The binder covers a surface of DNA-directed RNA polymerase subunit Rpo11 where strands lie alongside helices. Nonpolar side chains from both form a hydrophobic patch, bordered by polar and charged residues along one helix.

Target sequence: MSPVLRLEILKLDDKYLELKAKGETYTLFSPLVEYLSNDPDVEYVQFDVDHPLQENAYFKLKVKRGNPLEAIQRAVNAILSDLEELERGFFS

Starting antibody Fv: VH: QVQLVQSGAEVKKPGASVKVSCKAFGYTSTLDFIHWVRQAPGQGLEWVGWIIPEIGYTNYAQKFQGRVTMTRDTSISTAYMELSRLRSDDTAVYYCARSTIFRFAFGIWGQGTMVTVSS VL: DIQMTQSPSSVSASVGDRVTIACRASESISYDLNWYQQRPGKAPQLLIYAAKRLQSGVPSRFSGSGSGTDFTLTINSLQPEDFATYYCQQTYTTPFTFGGGTKLEIK

The predicted pose of the binder on its target:
């Protein structure tokens, strides 16, 4: 089965995004939050998982500049590129 | 498996409007972008804007702001781009393309719609 | 807007050659760069995303490199079907601008 998250947009405007997520979300959003928290165009980023059932997770992102969807894509591309460099280093 | 099919070619006079459709087949995700990209004859590619069909959120290149409107009908998995006050330099092939919410990689493109604006 | 400059604008090469195409952004775009192939009369097709990542189904003779402002597409062992125009595209911020294209002609 694909690890595709079930995502729902709760709020989106030019500077803010709030997502609700279901499924195995921690391992996907943890690195995303880490990369976004270091982005100079990000005002804040937060990821919270409902406990004790961990059925819902909430991702909140506010940007200073640009669009929050651009910031997400930027973080994803950086993660993907770093993974390729790691793979080359271990298997070259 | 996912395919985008666009409406047919259009010939318009200056000052008119055109509305191009982009229908998705085999679509399984609801949080994707539909982007519109145009290409004038013999020229390069130019991004026009996006829509997130699920929620109707749009973003337009400044060059087209005020003349372009992107809409959708989710019941038939179709996105639309309408360009108004057409000029001869709007003559181009208009493509729709799809990316996911997490990555702006345009992996799936429609076949293109030729829009010719002539007096 | 971020301007994308491609070079060369055209290149003529033989089957089996190695070809490199350069793309430069007017400001840093991190890894937010895609490469597309467009055959005459057809829609563009994605080759490379995130600067270096090969799209599924694309032959391994294609590769991408770079980050920041300077990027390269490389085609190793050029094949007859690689005759096309190639475009880079930044996706760092809207509008998502494309380079001017590089036309590859097979001798």
């Amino acid at each position: 089965m694909s690890p595709v998250l079930r995502l729902e947009i709760l709020k989106l405007d030019d500077k803010y995004l709030e997502l609700k997520a279901k499924g195995e979300t921690y391992t996907l959003f943890s690195p995303l939050v880490e990369y976004l928290s270091n982005d100079p165009d990000v005002e804040y980023v937060q990821f919270d998982v409902d406990h004790p059932l961990q059925e819902n997770a909430y991702f909140k992102l506010k940007v200073k500049r640009g669009n929050p969807l651009e910031a997400i894509q930027r973080a994803v591309n950086a993660i993907l590129s770093d993974l390729e460099e790691l793979e080359r280093g271990f298997f070259s | 498996q996912v395919q985008l099919v666009q409406s047919g070619a259009e010939v318009k006079k200056p000052g008119a409007s055109v509305k191009v459709s982009c229908k998705a087949f085999g679509y399984t995700s609801t949080l994707d972008f539909i982007h519109w990209v145009r290409q004038a004859p013999g020229q390069g590619l130019e991004w026009v804007g996006w829509i997130i069909p699920e929620i109707g959120y749009t973003n337009y290149a400044q060059k087209f702001q005020g003349r372009v409107t992107m809409t959708r009908d989710t019941s038939i998995s179709t996105a639309y781009m309408e360009l108004s006050r057409l000029r001869s330099d709007d003559t181009a092939v208009y493509y729709c393309a799809r990316s996911t919410i997490f990555r702006f990689a345009f992996g799936i493109w429609g076949q293109g719609t030729m829009v010719t604006v002539s007096s | 807007d971020i301007q994308m400059t491609q070079s060369p604008s055209s290149v003529s090469a033989s089957v089996g050659d190695r070809v490199t195409i350069a793309c430069r952004a007017s400001e840093s775009i991190s890894y937010d760069l895609n490469w597309y192939q467009q055959r005459p009369g057809k829609a563009p097709q994605l080759l490379i995303y995130a600067a270096k990542r090969l799209q599924s189904g694309v032959p391994s003779r294609f590769s991408g490199s770079g980050s920041g402002t300077d990027f390269t597409l490389t085609i190793n062992s050029l094949q007859p079907e690689d005759f096309a125009t190639y475009y880079c595209q930044q996706t760092y911020t809207t509008p998502f601008t494309f380079g001017g294209g590089t036309k590859l002609e097979i001798k």

All structures and outcomes here are computed, so each change in binding is a prediction and not a measurement. Numbering is sequential along each chain and follows no antibody scheme. Binder residues are marked heavy or light, and unmarked residues belong to the target. Each trial mutates the template, the best design so far.

## Trial 1: heavy I55S

Heavy I55, in CDR-H2, rests against I9 and L12 on a target strand. The predicted interaction between the target and the heavy I55S variant suffers slightly, and the template stays.

Serine only grazes I9, and nearby heavy Y57 loses its hydrogen bond to D14. A small polar side chain probably covers these two aliphatic residues less well.

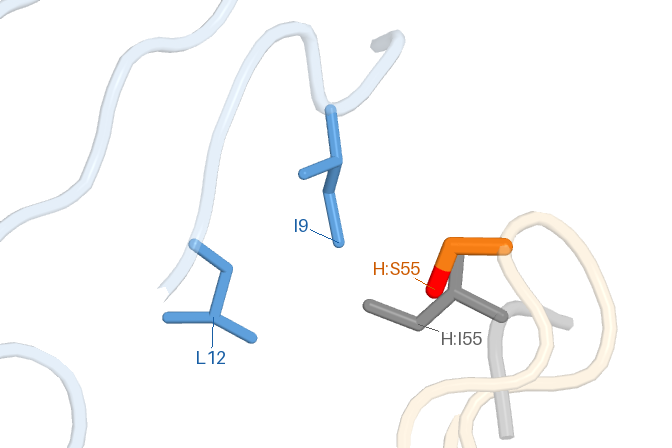
Heavy I55S beside target I9 and L12, with the old side chain in gray, the new one in orange and target residues in blue. Dashes in these pictures mark polar contacts in a single prediction; a bond that most other predictions lack is treated as absent in the text.

## Trial 2: heavy Y57V and I101M

Heavy Y57 (CDR-H2) lies against L12 and D13 and hydrogen-bonds to D14 and N67. Heavy I101 (CDR-H3) contacts I9 and L69. So, the double variant versus the template: they are predicted to bind about the same, and neither mutation is kept.

Valine gives up the tyrosine's hydrogen bonds, while methionine trades I9 for L19 and keeps L69. Either both changes are tolerated or their effects offset each other.

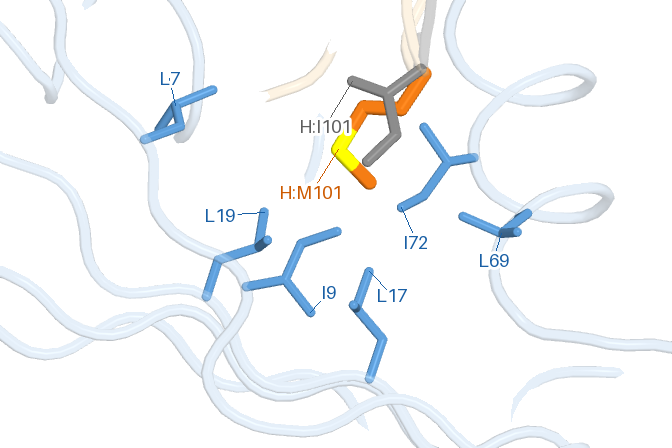
Heavy I101M among target I9, L19, L69 and their neighbours.

## Trial 3: heavy F102V

The ring of heavy F102, in CDR-H3, touches both strand residue L7 and helix residue I72. Heavy F102V on the target: probable impairment of modelled binding. The template stays.

Valine keeps I72 but loses L7, and heavy L31, I55 and I101 each drop a hydrophobic contact. Valine is still nonpolar, so the position likely needs the ring's size and reach as well.

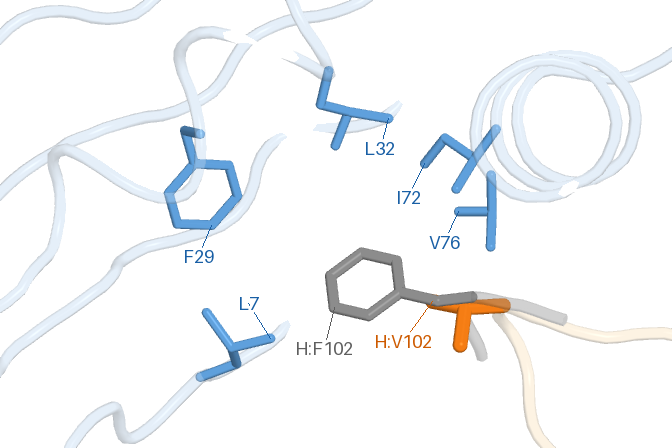
Heavy F102V with target L7, F29, L32, I72 and V76.

## Trial 4: heavy F102R, light T91Q

Heavy F102 spans L7 and I72, and light T91 (CDR-L3) hydrogen-bonds to Q73 through both backbone and side chain. Under these mutations, the interface is expected to become weaker, and neither is kept.

Arginine only skims Q73, V76 and L80, and glutamine loses the bonds to Q73. A charged group plausibly fits poorly in the hydrophobic patch, though the two effects are not separated here.

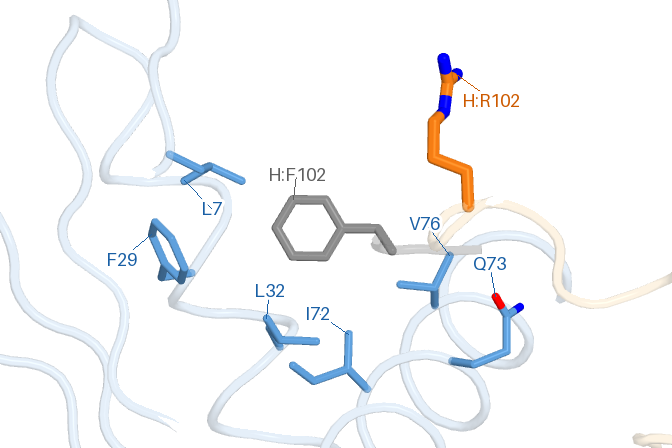
Heavy F102R with target L7, I72, Q73, V76 and nearby residues.

## Trial 5: heavy F33V

Heavy F33, in CDR-H1, sits against L69. The predicted interaction between the target and the heavy F33V variant benefits, and this variant becomes the template.

Valine has no lasting target contact, but heavy W50 now reaches L69 and heavy F102 reaches L19, while heavy F104 leaves E70. Removing the ring may let other aromatic side chains settle onto the patch.

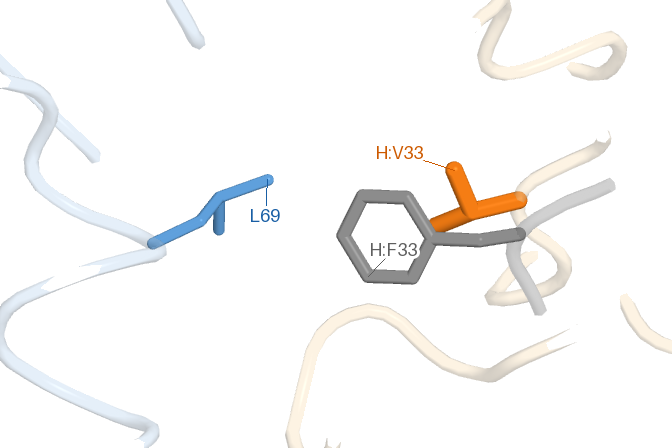
Heavy F33V next to target L69.

## Trial 6: heavy I101L, light S30D and T91N

Heavy I101 contacts I9 and L69, light S30 (CDR-L1) has no stable contact, and light T91 hydrogen-bonds to Q73. So, the triple variant versus the template: the variant is predicted to bind far more weakly and is set aside.

Leucine keeps both contacts, and aspartate brushes R74. Asparagine touches Q73 without bonding to it, and hydrogen bonds from heavy Y57 to N67 and light Y31 to S81 also disappear. These polar losses may contribute, but they do not clearly explain so large a drop.

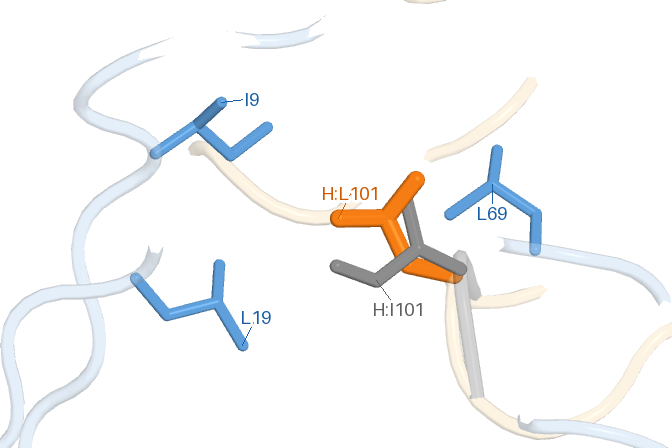
Heavy I101L with target I9, L19 and L69.

## Trial 7: heavy E54S and R103L

Heavy E54 (CDR-H2) makes no sustained contact, and heavy R103 (CDR-H3) sits loosely by Q73, V76, N77 and L80. This pair on the target: probable improvement in modelled binding. Both mutations enter the template.

Serine grazes I9, and leucine keeps the arginine's loose contacts. Q73 gains a hydrogen bond from the heavy F102 backbone and loses one from light T91. The gain may come from removing two charges that have no partner on the target and are costly to shield from water.

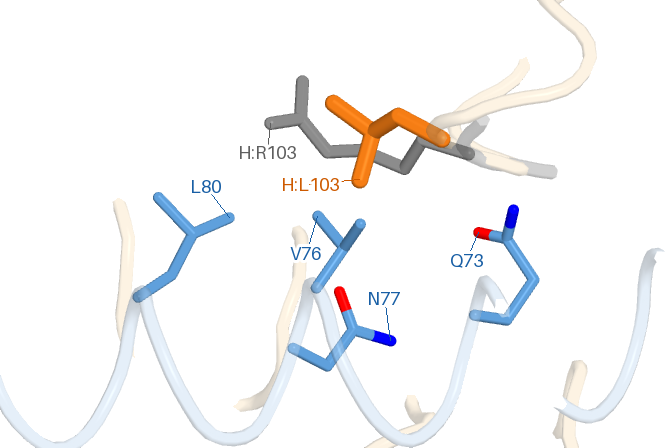
Heavy R103L facing target Q73, V76, N77 and L80.

## Trial 8: light T91Q

In this template, light T91 only brushes Q73 and N77. Under light T91Q, the interface is expected to become neither stronger nor weaker, so threonine stays.

Glutamine rests against Q73, and heavy F102 picks up L32, with no evident benefit. This suggests that heavy F102R was the main liability in trial 4, although the template has since changed.

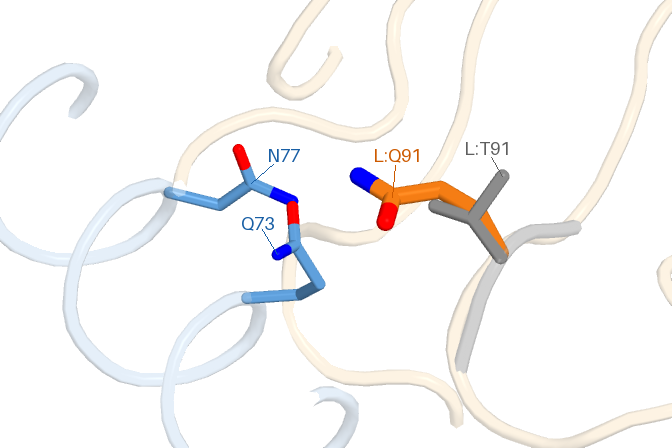
Light T91Q beside target Q73 and N77.

## Trial 9: heavy T30D and I55V, light F96L

Heavy T30 (CDR-H1) skims L7 and I9, heavy I55 covers I9 and L12, and light F96 (CDR-L3) has no persistent contact. The predicted interaction between the target and this variant benefits, and all three mutations are carried forward.

Aspartate lies against E8, valine keeps I9 and L12, and leucine remains without a stable contact. Heavy Y57 and light D32 add packing, while two hydrogen bonds are lost elsewhere. Valine seems to preserve the nonpolar cover that serine lost in trial 1. The source of the gain is unclear, especially as aspartate and E8 carry like charges.

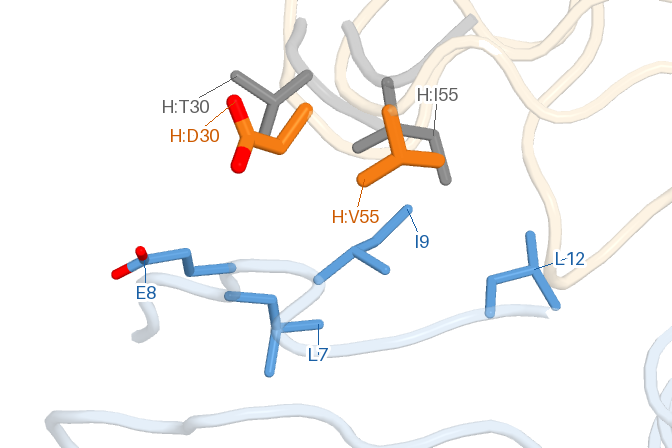
Heavy T30D and I55V along target L7, E8, I9 and L12.

## Trial 10: heavy F102V, light Y92K and T93R

Heavy F102 now nestles among L7, L19, F29, L32 and I72. In CDR-L3, light Y92 lies against R74 and light T93 hydrogen-bonds to E70. So, this variant versus the template: the variant is predicted to bind more weakly, and the template stands.

Valine loses the whole hydrophobic cluster and makes only a backbone hydrogen bond to Q73. Lysine grazes E70 and arginine rests on it, but neither forms a salt bridge. Given trial 3, the missing ring probably explains at least part of the loss.

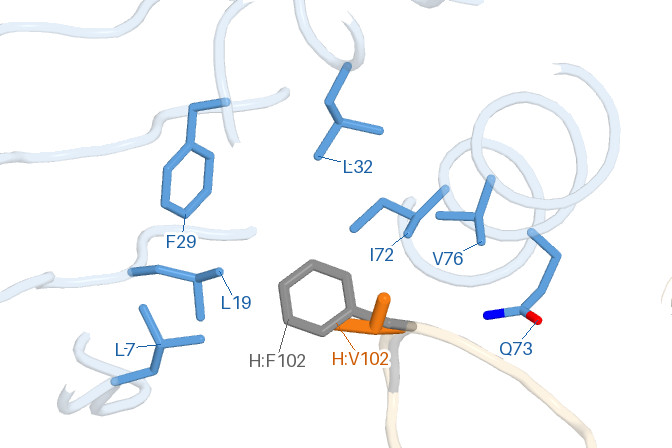
Heavy F102V amid target L7, L19, F29, L32, I72 and their neighbours.

## Trial 11: light D32N

Light D32, in CDR-L1, contacts Q73, R74 and N77 and hydrogen-bonds to N77. Light D32N on the target: probable wash in modelled binding. Aspartate is retained.

Asparagine still touches N77 and now bonds to the Q73 backbone, while light K52 gains a salt bridge with E84. A neutral polar group apparently serves about as well as a negative one.

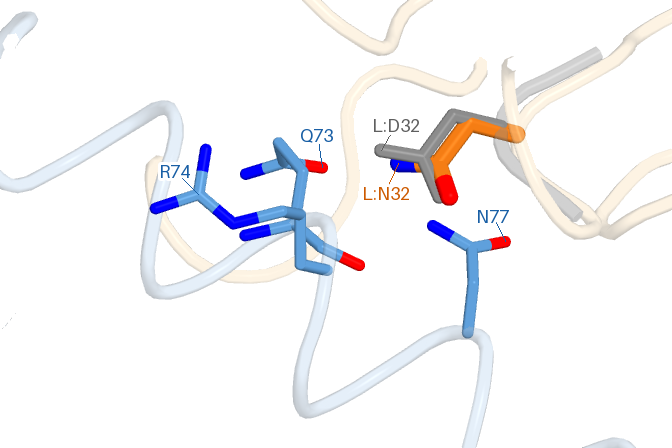
Light D32N against target Q73, R74 and N77.

## Trial 12: heavy W50A, light R53I and T91M

Heavy W50 (CDR-H2) covers N67 and L69. Light R53 (CDR-L2) lies on L80 and hydrogen-bonds to its backbone, and light T91 skims Q73 and N77. Under these mutations, the interface is expected to become much weaker, and none is kept.

Alanine loses both tryptophan contacts, isoleucine keeps L80 without the hydrogen bond, and methionine stays loosely engaged. Heavy V55 and I101 also lose some packing. Removing the large indole is a plausible cause, but the light mutations may share responsibility.

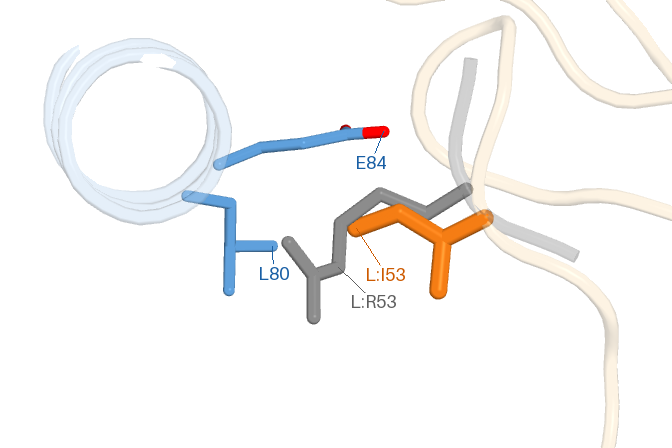
Light R53I near target L80 and E84.

## Trial 13: heavy F104L

Heavy F104, in CDR-H3, touches L69 and Q73, and its backbone hydrogen-bonds to Q73. The predicted interaction between the target and the heavy F104L variant is essentially unaffected, and the template stays.

Leucine keeps both interactions with Q73, and heavy I52 takes up contact with L69. The ring is probably dispensable because the backbone bond survives and another residue compensates.

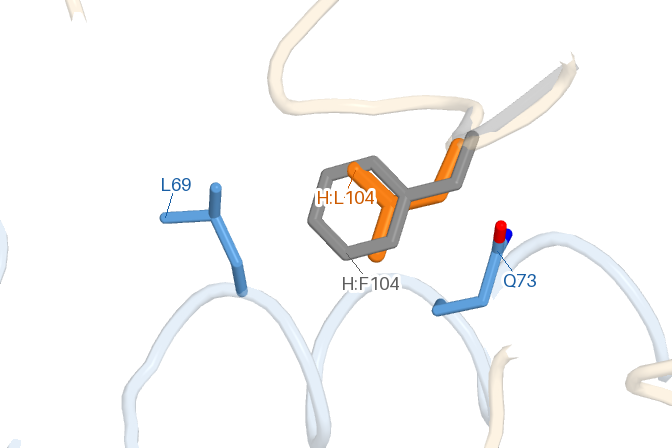
Heavy F104L with target L69 and Q73.

## Trial 14: heavy I52L and I101L, light T93K

Heavy I52 (CDR-H2) touches L12. Heavy I101 contacts I9, L19 and L69 and bonds to Q73 through its backbone, and light T93 hydrogen-bonds to E70. So, this variant versus the template: predicted binding is about the same, and the template is unchanged.

Heavy L52 adds L69, heavy L101 loses only L19, and lysine merely grazes E70. Small gains and losses may cancel. The result also makes heavy I101L less likely to be the sole cause of the drop in trial 6.

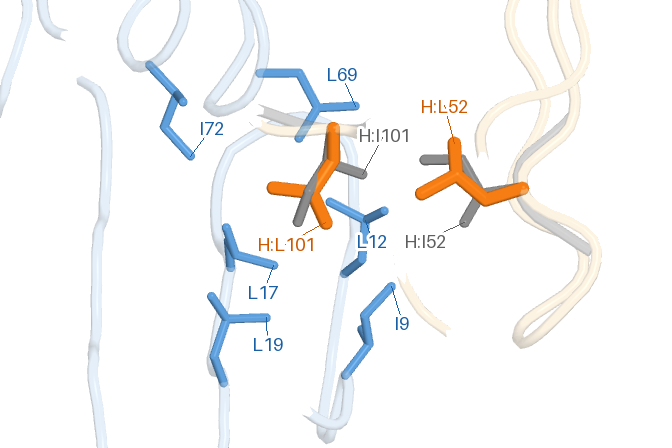
Heavy I101L and I52L with target I9, L12, L19, L69 and nearby residues.

## The final design

The best design overall is the template from trial 9: VH: QVQLVQSGAEVKKPGASVKVSCKAFGYTSDLDVIHWVRQAPGQGLEWVGWIIPSVGYTNYAQKFQGRVTMTRDTSISTAYMELSRLRSDDTAVYYCARSTIFLFAFGIWGQGTMVTVSS VL: DIQMTQSPSSVSASVGDRVTIACRASESISYDLNWYQQRPGKAPQLLIYAAKRLQSGVPSRFSGSGSGTDFTLTINSLQPEDFATYYCQQTYTTPLTFGGGTKLEIK

It carries heavy T30D, F33V, E54S, I55V and R103L, plus light F96L. It is predicted to bind far better than the start, and its interface is modelled with confidence.

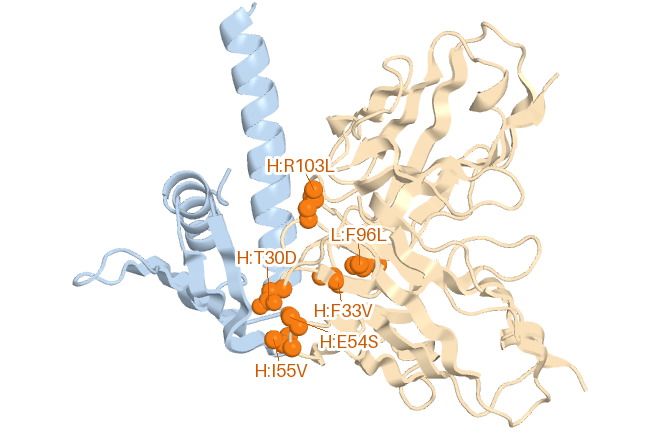
The whole final complex, with the target in pale blue, the binder in pale orange and side chains that differ from the start as orange spheres.

## What the predictions favor

The clearest preference is for a large nonpolar ring at heavy 102, reaching among target L7, L19, F29, L32 and I72. Around it, the favored designs place aliphatic side chains at heavy 31, 55 and 101, which together cover L7, I9, L12 and L69. They keep tryptophan at heavy 50, though its contribution is not isolated. Bulk does not help everywhere: valine outperforms phenylalanine at heavy 33, and leucine suffices at heavy 104.

Along the helix, the predictions favor hydrogen-bond partners: the CDR-H3 backbone for Q73, aspartate or asparagine at light 32 near N77, and arginine at light 53 for the L80 backbone. Light T93 and T94 engage E70. The evidence for light 53 and 93 comes only from combined mutations, as does the preference for uncharged residues at heavy 54 and 103.

The predictions argue against shrinking or charging heavy 102, placing a small polar residue at heavy 55, and assuming that a positive side chain near E70 will form a salt bridge.